Mutating a minibinder against a DUF736 domain-containing protein

The target is a DUF736 domain-containing protein from Alphaproteobacteria, and the sequence used here may be just one domain of it. The binding site spans several beta strands and nearby loops, mixing aromatic and small nonpolar side chains with many charged ones, especially arginines.

Target sequence: MAHIGIFKRKNDGYKGAIRTLALDREIDIIPAVKSDAENAPDYRVLSGEVEIGAGWKRTGERAGDYVALVIDDPSFAYPIRANLFHLERDSDIFHLSWTRPSRRQT

The starting binder has 65 residues and forms two helices joined by a loop: SAYVEMLEAPLAFLRDDYKFLNIRLDYLQKQSFAFRPEQNIALAKEEIAEAERQIAETKRLLAEA

Modelled complex:
């Protein structure tokens, strides 16, 4: 995994930035519109005024609570998967960790 | 045993990841403004299949322990 951003809690969501060699963008993670649909996202992911993805509250048995994000853009070859984890229990700082897709190669 | 415990932790992570990969596949299939949906769906299904293979292998190793 690679850390690609730092976020802080803001209202009922998060605000921070993605910083990689190719990306330097401020990101807002805000509550999604209420929905009864199965697997509906808990969050919308915005860059400025543009919605670029979605997020889901997750609880891993060993990882604890985290937010799973899917972020996409026409310039991406494949949507980015990233997880937002609390850095330290006494901190208001969250780290965004990028996840490389796991696929069998021949 | 320590060997069993070393297998059970990765299995827990694999199962959680597998559940999310299926949630994400459902999301990608329902996007009305999706960019390159057929390719992304195919790749997402490949990730699910790999997770299934890894879960099955880990379970097999646990059964042999």
């Amino acid at each position: 995994m690679a850390h690609i951003g730092i976020f802080k809690r803001k209202n009922d969501g998060y605000k921070g930035a993605i910083r990689t060699l190719a990306l330097d963008r401020e990101i807002d993670i805000i509550p999604a519109v209420k929905s009864d649909a199965e697997n509906a996202p808990d969050y919308r992911v915005l860059s400025g005024e543009v919605e670029i993805g979605a997020g889901w509250k997750r609880t891993g048995e060993r990882a604890g609570d985290y937010v799973a994000l899917v972020i996409d853009d026409p310039s991406f070859a494949y949507p980015i998967r990233a997880n937002l984890f609390h850095l330290e229990r006494d901190s208001d700082i969250f780290h965004l960790s990028w996840t490389r897709p796991s696929r069998r190669q021949t | 045993s320590a060997y069993v415990e070393m297998l059970e932790a990765p299995l827990a992570f694999l199962r959680d990841d597998y559940k999310f990969l299926n949630i994400r596949l459902d999301y990608l299939q329902k996007q009305s403004f999706a960019f390159r949906p057929e390719q992304n769906i195919a790749l997402a299904k490949e990730e699910i299949a790999e997770a299934e293979r890894q879960i099955a292998e880990t379970k097999r190793l646990l059964a042999e322990a």

All structures and outcomes below are computational predictions judged at the binding interface, and none is a measurement. Each mutant is made from the incumbent, the best design so far, and compared with it.

Tyr27Phe, in the binder's first helix, comes out far behind the starting design in the prediction. Tyr27 lies against the target's Pro41, Ala54, Trp56 and Val70. Phenylalanine keeps the ring and drops only the hydroxyl, yet the mutant cannot be placed on the target with confidence. The hydroxyl may suit a partly exposed edge of this patch, but no hydrogen bond is seen that would explain so large a loss. Tyr27 stays.

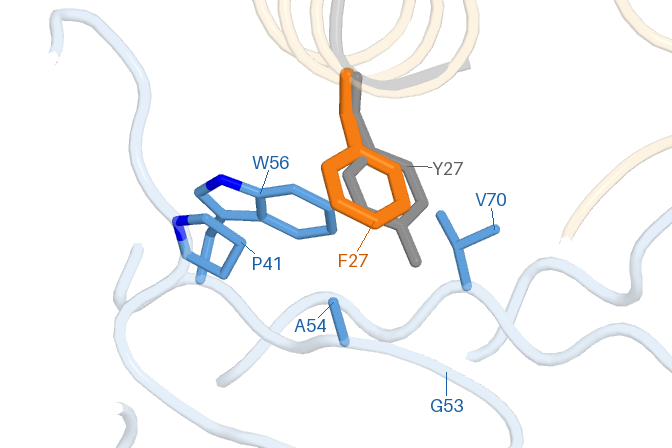
Tyr27Phe laid onto the earlier design's pose near the target's Pro41, Ala54, Trp56 and Val70, with the old side chain gray, the new one orange and target residues blue. In every panel, a dashed line is a polar contact in that particular model; the text goes by what most predictions agree on, which may be fewer bonds.

Ala44Ile, in the second helix, comes out ahead and becomes the incumbent. The backbone of Ala44 hydrogen-bonds to the target's Tyr78, whereas Ile44 has no lasting contact with the target. Elsewhere, binder Glu5 and Arg15 gain salt bridges to target Arg62 and Glu61. Binder Asp16 and Arg24 lose hydrogen bonds to target Arg58 and Tyr78, and binder Ile23 leaves target Trp56. The benefit therefore seems indirect, perhaps because the larger side chain adjusts how the helices sit.

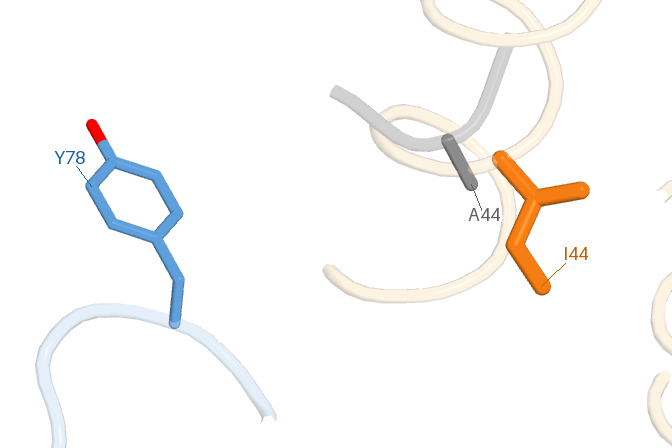
Ala44Ile beside the target's Tyr78.

Glu50Pro, further along the second helix, falls far behind and is dropped. Glu50 rests against the target's Ser102 and Arg103, while proline keeps only Arg103, and binder Arg36 loses a hydrogen bond to the backbone of target Pro74. Proline lacks the amide hydrogen that a helix needs, so it probably distorts this one. It also removes a negative charge beside an arginine-rich loop.

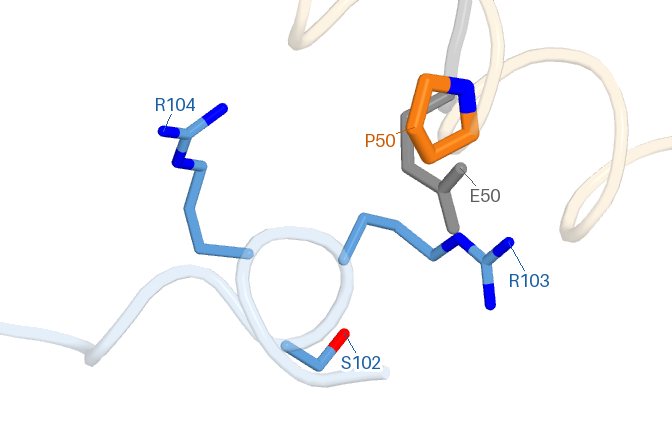
Glu50Pro with the target's Ser102, Arg103 and Arg104.

With Lys30Tyr, late in the first helix, the prediction puts the mutant far behind. Lys30 only grazes the target's Glu38, but with tyrosine there the model finds no reliable binding arrangement. A flexible, positive side chain may suit this acidic neighbor better than a neutral ring does. The incumbent is unchanged.

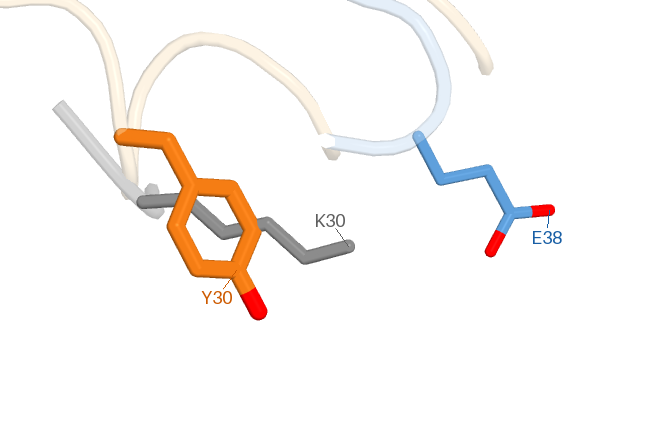
Lys30Tyr laid onto the earlier design's pose, with the target's Glu38.

Leu21Trp, in the first helix, comes out behind and is not kept. Leu21 just brushes the target's Arg81, whereas tryptophan spreads over Trp56, Ala68, Leu69, Val70 and Arg81, and the binder shifts. Binder Asp17 gains a salt bridge to target Arg58, and binder Ile23 and Arg24 find new contacts. However, binder Glu5 loses its salt bridge to target Arg62, and binder Ala12 leaves target Glu61 and Arg62. The large ring appears to buy local contact at the expense of the fit earlier in the helix.

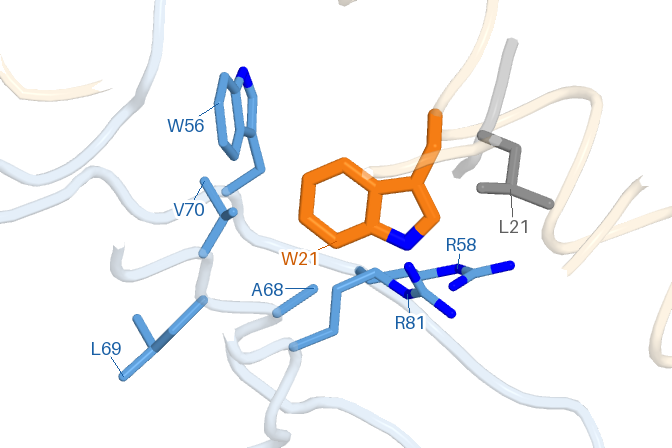
Leu21Trp among the target's Trp56, Arg58, Ala68, Leu69, Val70 and Arg81.

Lys30His ends up far behind, so lysine remains. The light contact with the target's Glu38 again gives way to a complex too uncertain to read. Histidine, like tyrosine, is a ring that is usually uncharged, so both results fit a need for lysine's charge or flexible reach, though they do not tell these apart.

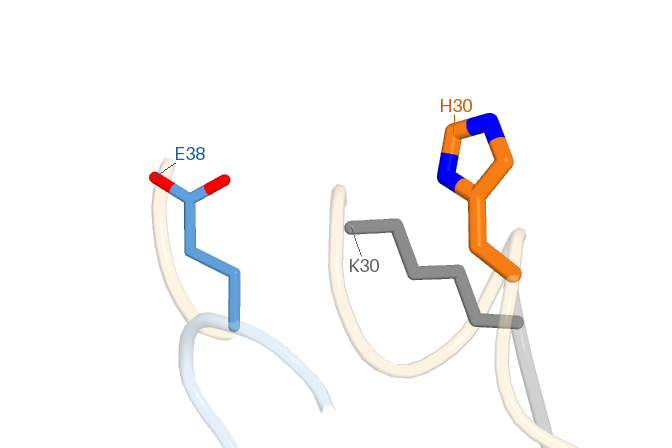
Lys30His laid onto the earlier design's pose, with the target's Glu38.

Leu21Ile also comes out far behind and is discarded. The mutant has no dependable placement on the target, a result that leucine's faint contact with target Arg81 does not explain. Isoleucine is the same size but branches next to the backbone, which may suit the helix or its packing less well.

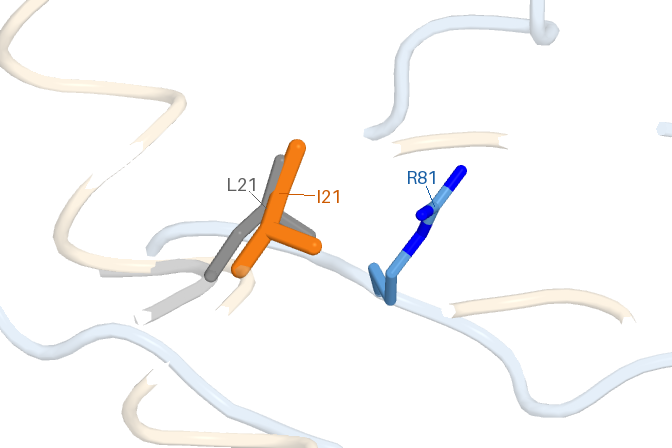
Leu21Ile near the target's Arg81.

Arg24Tyr, in the first helix, moves ahead in the prediction and joins Ala44Ile in the incumbent. Arg24 touches the target's Val70 but holds its positive charge close to target Arg81. Tyrosine removes that pairing and lays a ring against both Trp56 and Val70. Binder Leu21 now settles against target Arg81, and binder Tyr27 exchanges target Asn39 and Ala40 for Trp56, while binder Arg36 loses its hydrogen bond to target Pro74. Less repulsion and better nonpolar packing could both contribute.

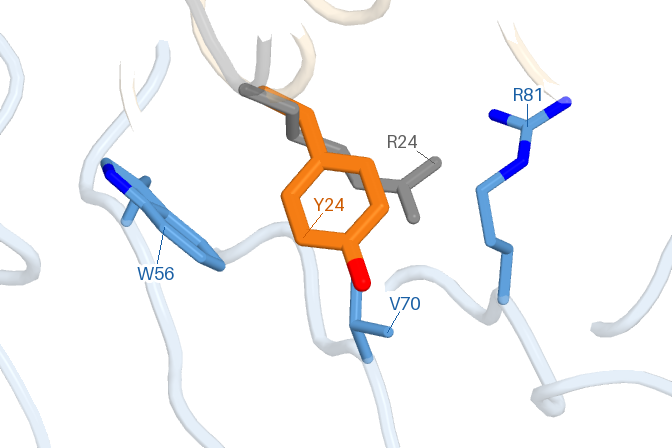
Arg24Tyr with the target's Trp56, Val70 and Arg81.

Leu21Val lands far behind this new incumbent and is set aside. Leucine's contact with the target's Arg81 is now steady, and with valine the binder's position becomes uncertain. Valine shares isoleucine's branching next to the backbone. Together with tryptophan, these mutants suggest that position 21 needs leucine's particular shape, and that being nonpolar is not enough.

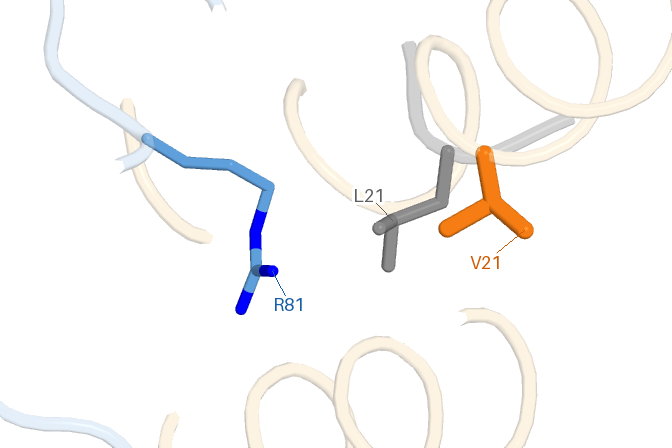
Leu21Val near the target's Arg81.

Ala9Val, early in the first helix, comes out about level. Alanine scarcely reaches the target's Arg62, and valine makes fuller contact with it. A little extra packing against a flexible loop arginine seems to be worth little, and Ala9 is retained.

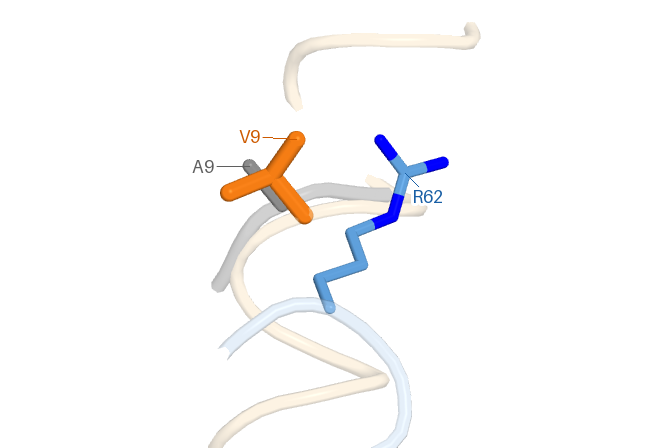
Ala9Val beside the target's Arg62.

For Phe20Leu, in the middle of the first helix, the prediction places the mutant behind. Phe20 covers the target's Trp56, Ala68 and Val70, whereas leucine touches Arg58 and Ala68. Binder Ile23 and Tyr24 pick up contacts with target Trp56 and Arg81, respectively, but binder Asp17 loses its salt bridge to Arg81 and binder Leu21 loses touch with it too. The broad ring probably fills the nonpolar patch better and helps hold its neighbors in place. Phe20 stays.

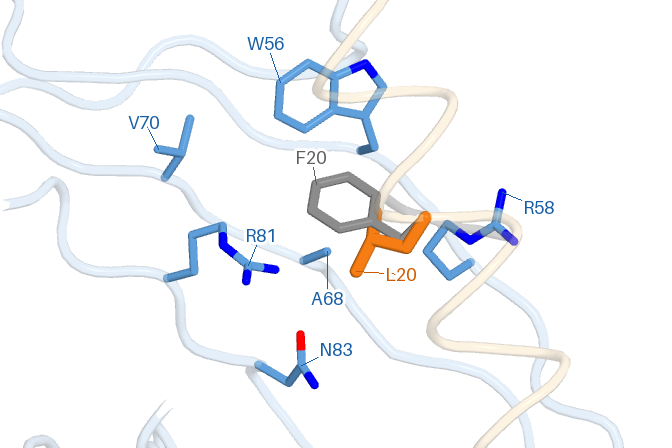
Phe20Leu among the target's Trp56, Arg58, Ala68, Val70, Arg81 and Asn83.

Leu43Ile, in the second helix, roughly ties with the incumbent and is not adopted. Both side chains lie against the target's Tyr78. Isoleucine also reaches target Arg103, which gains a salt bridge from binder Glu47, but these additions bring no clear advantage. Either branching pattern appears acceptable here.

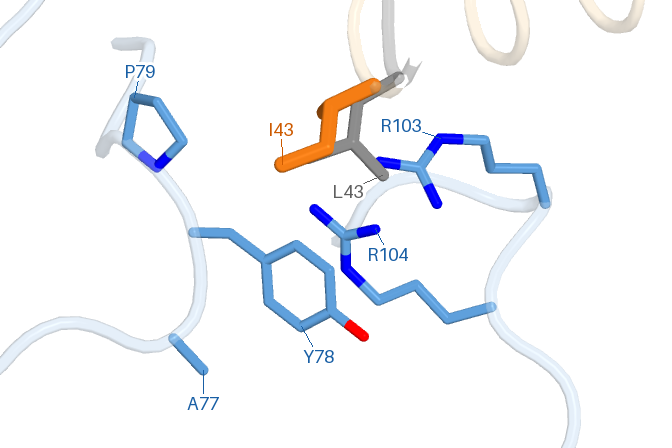
Leu43Ile near the target's Tyr78, Pro79, Arg103 and Arg104.

Phe35Tyr, in the binder's loop, comes out neither ahead nor behind. Phe35 touches the target's Pro74, while tyrosine makes no consistent contact, which suggests that this peripheral interaction contributes little. The incumbent keeps phenylalanine.

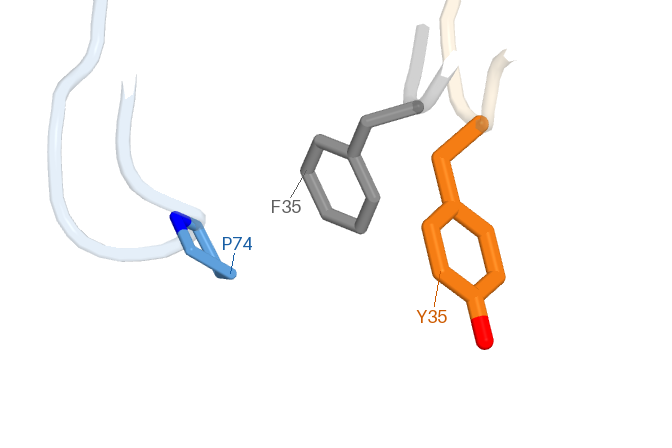
Phe35Tyr near the target's Pro74.

Asn40Leu, early in the second helix, comes out ahead and is carried forward with Ala44Ile/Arg24Tyr. Asn40 only skims the target's Asp72 and Pro79, whereas leucine sits against Pro79. Binder Phe13 and Ile23 also gain contacts with target Thr99 and Arg58. A proline ring offers a nonpolar surface, so leucine is plausibly a better partner than a polar amide, and it also tends to favor a helix more than asparagine does.

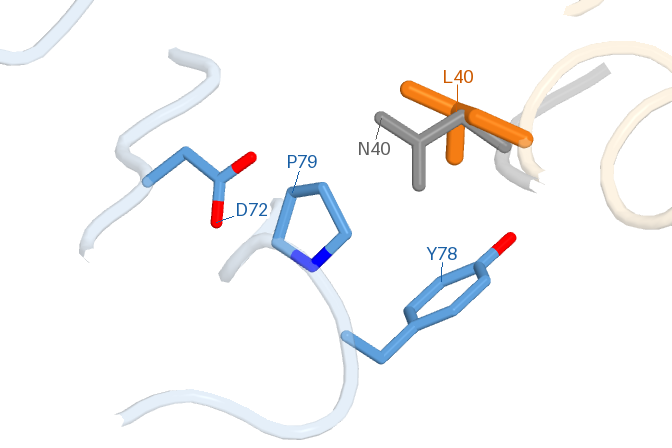
Asn40Leu with the target's Asp72, Tyr78 and Pro79.

Arg15Asp, in the first helix, drops behind in the prediction, and arginine is kept. Arg15 lies along the target's Glu61 and forms a salt bridge with it, while aspartate has no stable contact. Binder Ala12 and Phe13 lose their contacts with target Glu61 and Thr99, and binder Asp16 no longer sits near the like charge of Glu61. Swapping an attractive charge for a repulsive one probably loosens this stretch of helix from the target.

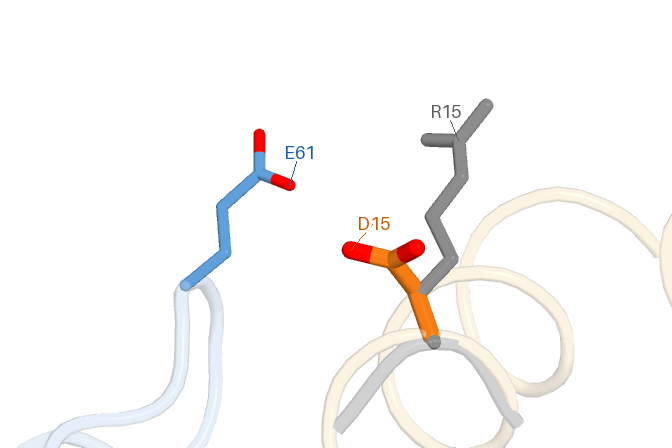
Arg15Asp near the target's Glu61.

Glu47Asp, in the second helix, comes out about even. Glu47 forms a salt bridge with the target's Arg81, and the shorter aspartate keeps it while also pairing with Arg103. Either acid seems to serve among these arginines, and Glu47 remains.

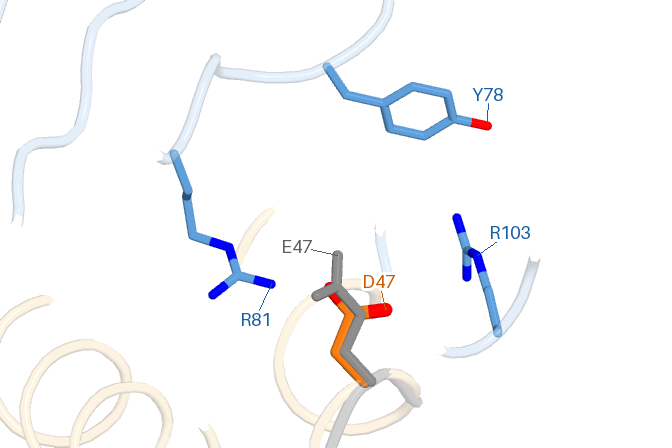
Glu47Asp with the target's Tyr78, Arg81 and Arg103.

Phe33Gly, in the binder's loop, is likewise level with the incumbent and is not taken up. Neither residue holds a steady contact with the target, which fits the small effect of removing the whole ring.

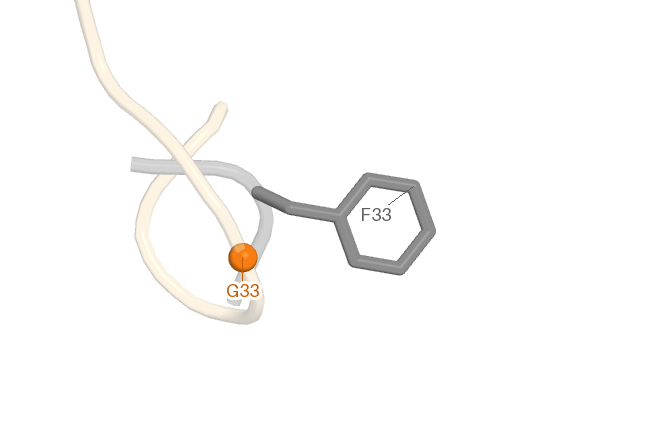
Phe33Gly, with no target residue close enough to be drawn.

The best design overall is Arg24Tyr/Asn40Leu/Ala44Ile, which comes out far ahead of the start and has a confidently predicted interface.

Final sequence: SAYVEMLEAPLAFLRDDYKFLNIYLDYLQKQSFAFRPEQLIALIKEEIAEAERQIAETKRLLAEA

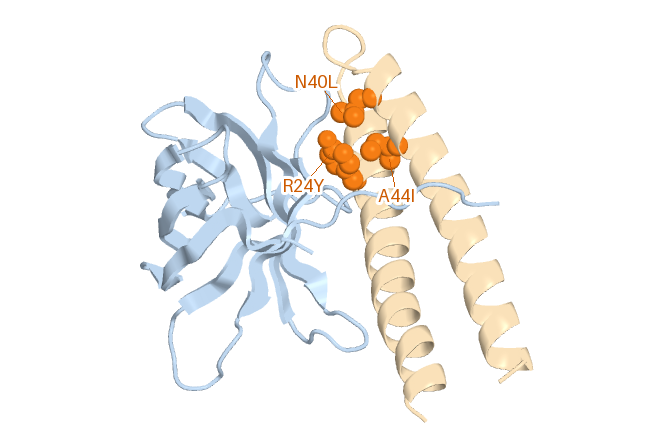
The whole final complex, with the target pale blue, the binder pale orange and the side chains that differ from the start as orange spheres.

Against this target, the predictions favor a first helix that presents aromatic side chains to the nonpolar patch around the target's Pro41, Trp56, Ala68 and Val70. Binder Phe20, Tyr24 and Tyr27 fill that role, with leucine at position 21 beside target Arg81. On the second helix, they favor leucine at 40 against target Pro79, leucine or isoleucine at 43 against target Tyr78, and isoleucine over alanine at 44, apparently for an indirect reason.

Around this core, the predictions favor complementary charges: binder Arg15 for target Glu61, an acid at binder position 47 for target Arg81, and binder Lys30 near target Glu38, whose backbone it hydrogen-bonds in the final model. Binder Glu5 and Glu8 also pair with target Arg62, and binder Asp17 with target Arg81, though these positions are untested. Binder positions 9, 33 and 35 tolerate the changes tried.

The choices to avoid in the binder, by these predictions, are arginine at 24 or aspartate at 15, which face like charges, proline at 50, tyrosine or histidine at 30, and tryptophan, isoleucine or valine at 21. Even the modest changes to leucine at 20 and phenylalanine at 27 are disfavored, and extra contacts alone do not reliably improve predicted binding.